Student: Here is the target, a bacterial phage tail protein: MSTKITIPQFAICINNHGYEDDLIVRMVYQVLPDEAATQSNYLRIVDETGEDYLYPAAFFIPIIVPNEAEQLLLNAA

And the starting nanobody: QVQLVESGGGLVQPGRSLRLSCAASGYRLRHQFVAWYRQAPGKQRELVASIEPGVPTEYADSVKGRFTISRDNGKNTVYLQMNSLKPEDTAVYYCNVDLKRYWGQGTQVTVSS

Backbone model:
Amino acid sequence: MSTKITIPQFAICINNHGYEDDLIVRMVYQVLPDEAATQSNYLRIVDETGEDYLYPAAFFIPIIVPNEAEQLLLNAA
Amino acid sequence: QVQLVESGGGLVQPGRSLRLSCAASGYRLRHQFVAWYRQAPGKQRELVASIEPGVPTEYADSVKGRFTISRDNGKNTVYLQMNSLKPEDTAVYYCNVDLKRYWGQGTQVTVSS
């Protein structure tokens, strides 16, 4: 049950209103650990620019990816 | 490295206006949550105004209708327009990004006869 105490490693973007230059709907993004952000309903996302910024958590659905996909997603960046 | 530089503060008479600027380097202000806080001597730092895409701007009750937050993405700068200034607005004003992670050095606003 310890997986619930860690920040999700990936999330899919379902809304990019107001962030259209930096997020693409239906794309998968890496989520970095940030406890303060999570407590405020934000996620720290490595966005389309390749830099990490805070985005409203409601714009994403956390996903669990197979191990093979995880490596490809991290390397595709 | 992230740097935030506030400017535009000063000494003004009650009822006058000031515009504060927060210029950022090493941090993209475009499409990010940005907030202004203030701290008067002996008091806690308090939220004054915030701006975020897709939601209405937020203001402290004590400044609603008098202050307006805005941004210029081309200059990577956020502003606080402060109208109808009162002595109670006297404080050091700070801009903040990344949910209290990065702060500027602050700019002093003094409202006095």

How does it sit, with each chain numbered sequentially?

Tutor: These structures and outcomes come from a prediction model, with no binding measured. In CDR1, binder Arg28 forms salt bridges with target Asp22 and Asp47, while binder Tyr27 and Gln32 lie against target Tyr53. CDR2 meets target Gly18, Tyr19 and Tyr42. In CDR3, binder Asp98 pairs with target Arg44, and binder Leu99 rests on target Ala37, Tyr42 and Leu54. This design is our first reference.

Student: Can you tell me whether p.Pro53His + p.Gly54Leu damages the interface?

Tutor: Yes, predicted binding suffers. Histidine keeps proline's packing against target Gly18 and Tyr19 and hydrogen-bonds to the Gly18 backbone. Leucine rests on target His17, which glycine only grazed. However, binder Arg28 loses its hydrogen bond to target Thr49.

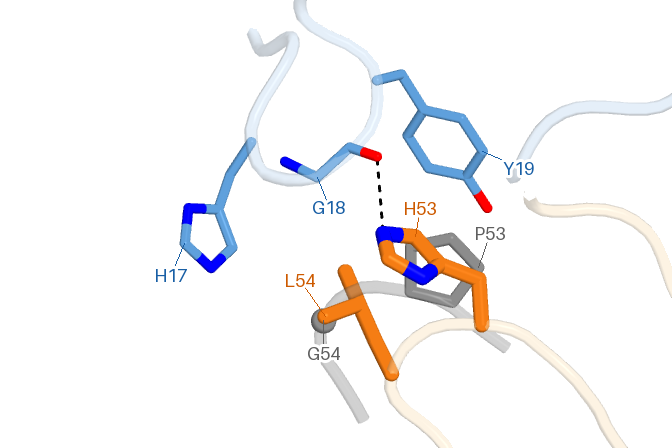
p.Pro53His + p.Gly54Leu, with old side chains gray, new ones orange, and target His17, Gly18 and Tyr19 blue. In every panel, a dashed line is a polar contact in that particular model; some don't hold up in repeat predictions, and the text doesn't count them.

Student: Assess whether p.Tyr27Met + p.Arg28Phe damages binding.

Tutor: It does; predicted binding suffers badly, and no reliable pose emerges. Phenylalanine cannot replace arginine's salt bridges, and methionine removes the ring lying against target Tyr53. Either could be responsible.

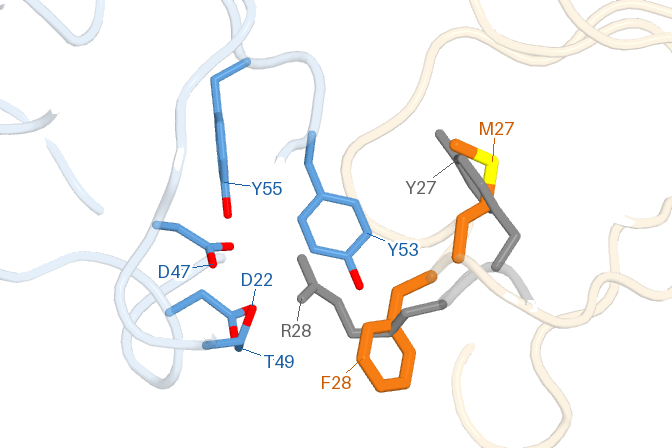
p.Tyr27Met + p.Arg28Phe near target Asp22, Asp47 and Tyr53.

Student: Can the p.His31Asn + p.Gly54Leu variant out-bind the reference?

Tutor: Yes, it is predicted to, and becomes the reference. Asparagine stays against target Tyr19 but gives up histidine's hydrogen bond to target Gly18. Leucine adds packing against target His17 and Gly18, while binder Arg28 loses its bond to target Thr49 and settles against target Asp22. This variant alone cannot apportion the credit.

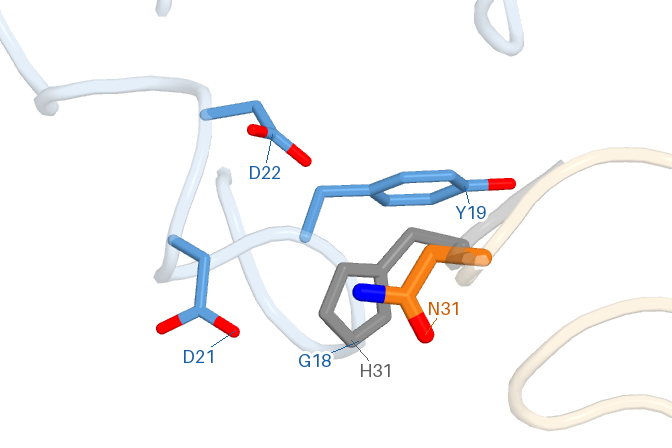
p.His31Asn near target Gly18, Tyr19, Asp21 and Asp22.

Student: Would you say p.Gln32Met damages the interface?

Tutor: No, it is expected to benefit binding, and is kept. Glutamine touched only target Tyr53; methionine also reaches target Tyr19 and Tyr55. A flexible, nonpolar side chain probably suits this aromatic cluster better than an amide.

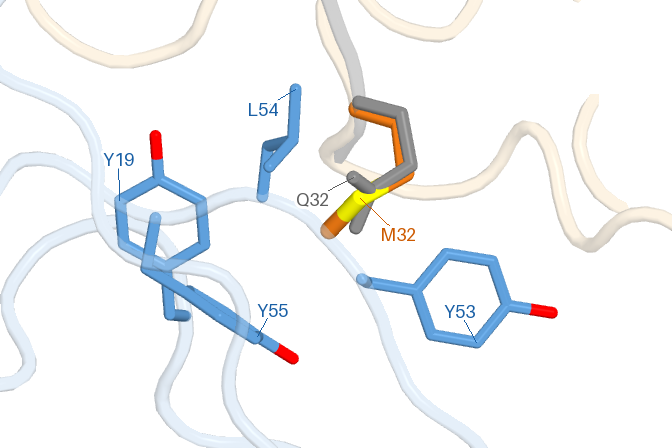
p.Gln32Met among target Tyr19, Tyr53 and Tyr55.

Student: Assess whether p.Pro53His alone harms binding.

Tutor: It does; modelled binding weakens. Histidine keeps proline's contact with target Gly18 but loses target Tyr19, and binder Leu54 comes off Gly18. The lost packing seems to outweigh a new hydrogen bond from binder Asn31 to that glycine's backbone.

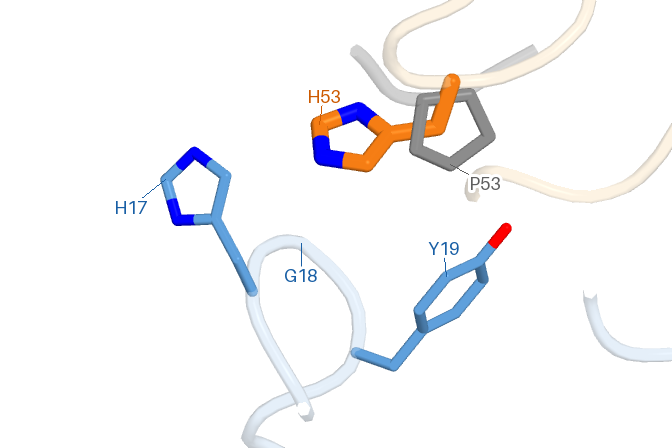
p.Pro53His beside target His17, Gly18 and Tyr19.

Student: Can p.Arg28Phe + p.Leu99Val beat the reference?

Tutor: No, it falls far short in the prediction, with no dependable placement. It removes the charge facing target Asp22 and Asp47 and shortens the side chain against target Tyr42 and Leu54. Both losses may contribute.

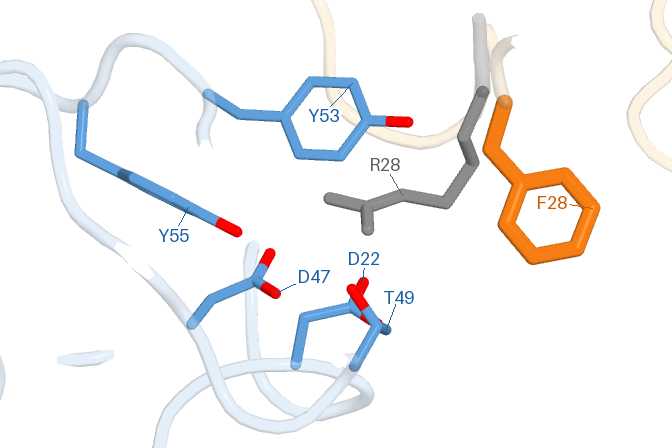
p.Arg28Phe laid onto the earlier design's pose, near target Asp22, Asp47 and Tyr53.

Student: Can you tell me whether reverting with p.Asn31His damages the interface?

Tutor: Yes, binding is predicted to suffer. Both residues lie against target Tyr19, and histidine even restores the hydrogen bond to the target Gly18 backbone. The contacts don't explain the preference for asparagine.

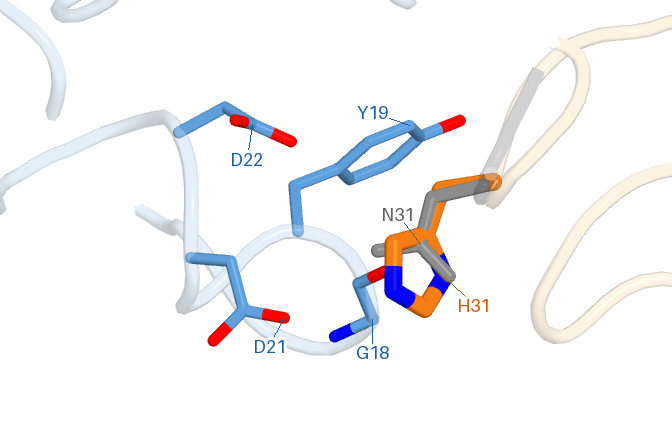
p.Asn31His beside target Gly18 and Tyr19.

Student: Assess whether p.Pro53Asn + p.Leu99Ile damages binding.

Tutor: It does; computed binding drops. Asparagine retains proline's packing and, like binder Asn31, gains a hydrogen bond to the target Gly18 backbone. Isoleucine still meets target Tyr42 and Leu54. Losing proline's rigidity or leucine's shape might matter, but the contacts show no cause.

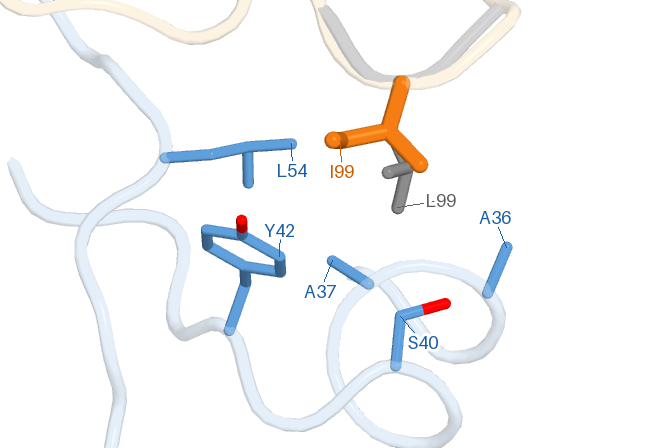
p.Leu99Ile near target Ala37, Tyr42 and Leu54.

Student: Can p.Arg28Lys + p.Asn31His out-bind the reference?

Tutor: No, it is predicted to fall far short. Lysine keeps arginine's contacts, salt bridges included, and histidine again bonds to target Gly18. Since p.Asn31His alone costs less, lysine probably adds harm. Arginine's broad, flat charged group may fit the target aspartates better.

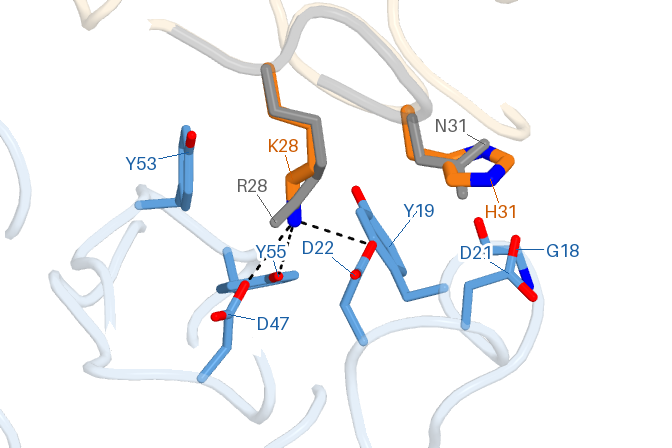
p.Arg28Lys + p.Asn31His near target Gly18, Tyr19, Asp22 and Asp47.

Student: Would you say p.Arg30Thr + p.Pro53His damages the interface?

Tutor: No, predicted binding benefits, making this the reference. Threonine surrenders arginine's salt bridges to target Asp21 and Asp22 and makes little contact. Histidine now hydrogen-bonds to the target His17 backbone and nestles against target His17, Tyr19 and Phe59. Binder Asn31 gains hydrogen bonds to target Gly18 and Tyr19, and binder Arg101 pairs with target Asp52, though binder Leu54 leaves target Gly18. Since p.Pro53His alone is unfavorable, threonine may let the loops settle differently.

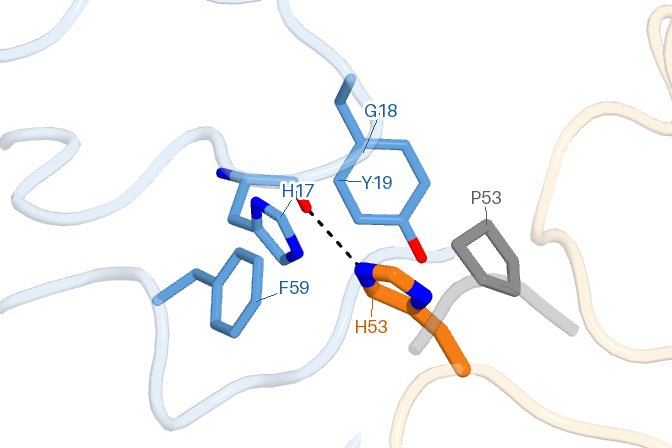
p.Pro53His among target His17, Gly18, Tyr19 and Phe59.

Student: Assess whether p.Leu54Phe + p.Leu99Ala harms binding.

Tutor: It does; predicted binding falls sharply, leaving the pose uncertain. Phenylalanine may be too bulky beside target His17, or alanine too short to replace leucine against target Ala37 and Leu54.

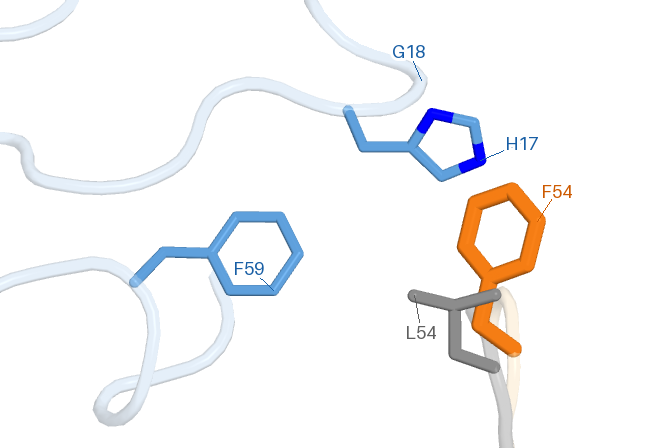
p.Leu54Phe laid onto the earlier design's pose, near target His17, Gly18 and Phe59.

Student: Can p.Arg28Val outdo the reference?

Tutor: No, modelled binding is far weaker, with no trustworthy pose. Arginine bridged target Asp22 and Asp47 and hydrogen-bonded to target Tyr55. Short, nonpolar valine can do neither, and this lone substitution points to arginine as an anchor.

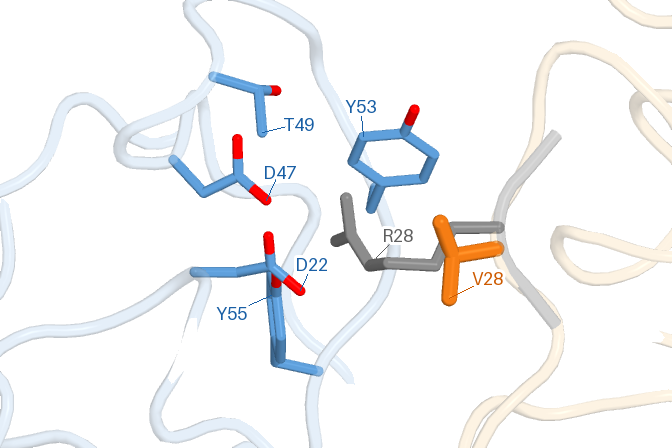
p.Arg28Val near target Asp22, Asp47 and Tyr55.

Student: Can you tell me whether p.Tyr27Leu + p.Phe33Val damages the interface?

Tutor: Yes, predicted binding suffers greatly, and the binder cannot be placed reliably. The tyrosine lay against target Tyr53, while the phenylalanine only brushed target Tyr42. Lost aromatic packing or lost support for the binder's loop could explain it.

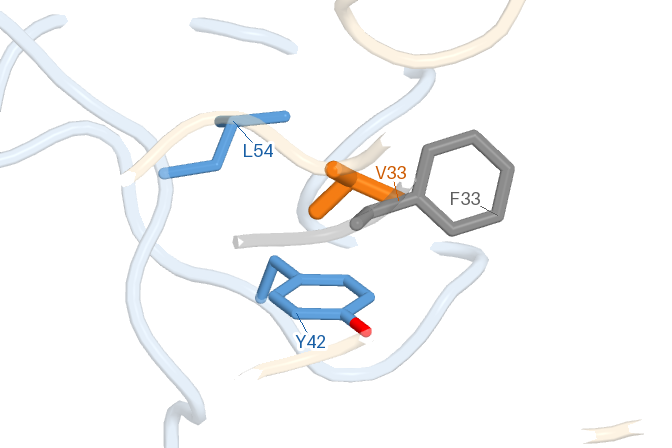
p.Phe33Val near target Tyr42 and Leu54.

Student: Assess whether p.Phe33Tyr damages binding.

Tutor: It doesn't; predicted binding is about level, so the reference stays. Either ring just skims target Tyr42, and the added hydroxyl finds no evident partner on the target.

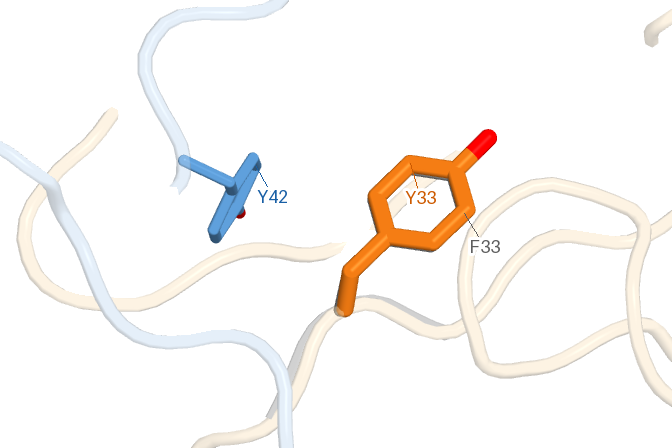
p.Phe33Tyr beside target Tyr42.

Student: Can p.Asp98Tyr out-bind the reference?

Tutor: No, it is computed to fall far short, without a settled pose. Aspartate paired with target Arg44 and touched target Leu54. Tyrosine removes that charge and may crowd the site.

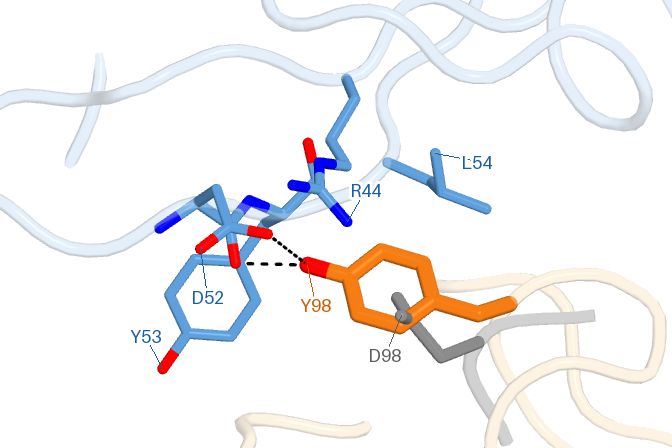
p.Asp98Tyr near target Arg44, Asp52 and Leu54.

Student: Would you say p.Phe33Tyr + p.Glu58Lys damages the interface?

Tutor: No, binding is expected to improve, and both substitutions are kept. Tyrosine still only skims target Tyr42, and neither residue at binder position 58 makes lasting contact. Because p.Phe33Tyr alone ties, lysine probably makes the difference. The contacts don't show why, though long-range attraction to this acidic target is plausible.

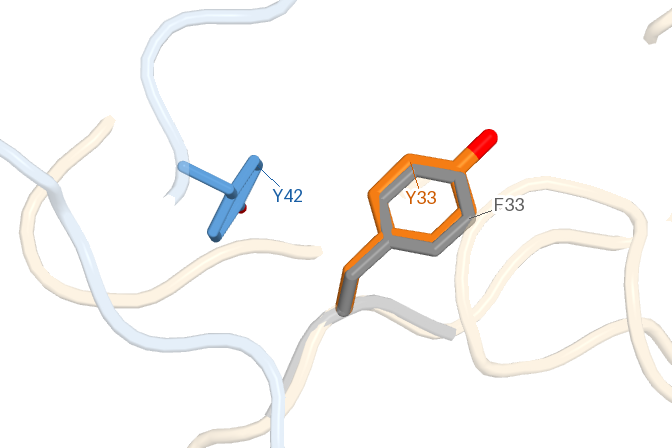
p.Phe33Tyr next to target Tyr42.

Student: Assess whether p.Asn31Lys damages binding.

Tutor: It does; predicted binding suffers severely, and no convincing pose remains. Asparagine hydrogen-bonded to the target Gly18 backbone and sat against target Tyr19. Lysine is probably too long for that spot, despite the acidic residues nearby.

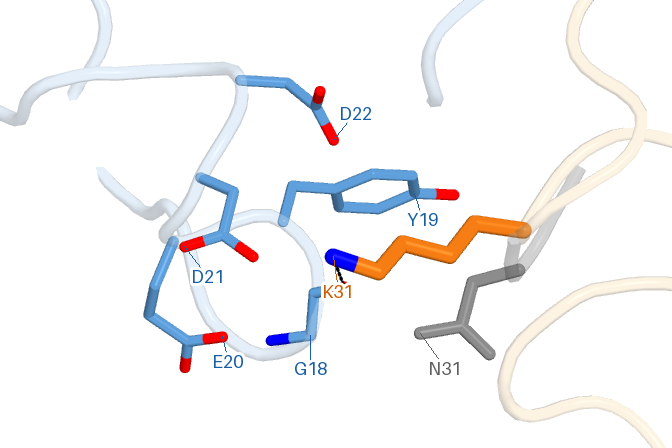
p.Asn31Lys near target Gly18, Tyr19, Glu20, Asp21 and Asp22.

Student: Which design comes out best overall?

Tutor: The one carrying p.Arg30Thr + p.His31Asn + p.Gln32Met + p.Phe33Tyr + p.Pro53His + p.Gly54Leu + p.Glu58Lys. It is predicted to bind far better than the start, with a confidently modelled interface: QVQLVESGGGLVQPGRSLRLSCAASGYRLTNMYVAWYRQAPGKQRELVASIEHLVPTKYADSVKGRFTISRDNGKNTVYLQMNSLKPEDTAVYYCNVDLKRYWGQGTQVTVSS

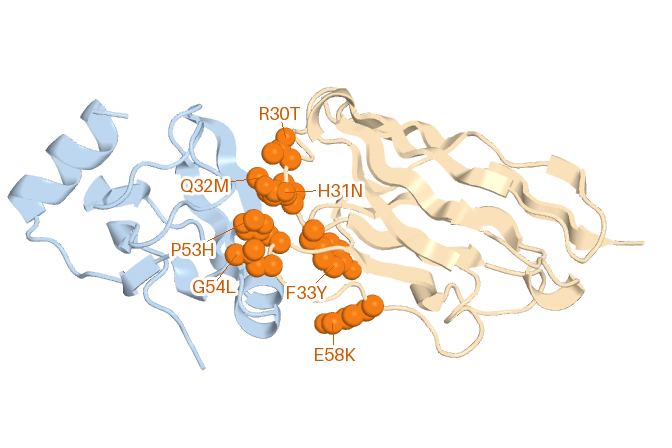
The final complex, with the target pale blue, the binder pale orange and side chains that differ from the start as orange spheres.

Student: What does this target want from a binder?

Tutor: The predictions favor charged anchors around an aromatic patch: binder Arg28 facing target Asp22 and Asp47, binder Asp98 facing target Arg44, and nonpolar binder Met32 among target Tyr19, Tyr53 and Tyr55. Along the target's His17 to Tyr19 loop, they favor compact, polar Asn31 on the binder, and His53 when Thr30 accompanies it.

Binder Tyr27, Leu54 and Leu99 supply packing that seems worth keeping, though none is changed alone. Phenylalanine or tyrosine serves at binder position 33, and lysine appears helpful at 58. The predictions argue against replacing binder Arg28, probably even with lysine, against larger side chains at binder positions 31 and 98, and against assuming that an extra hydrogen bond makes a better design.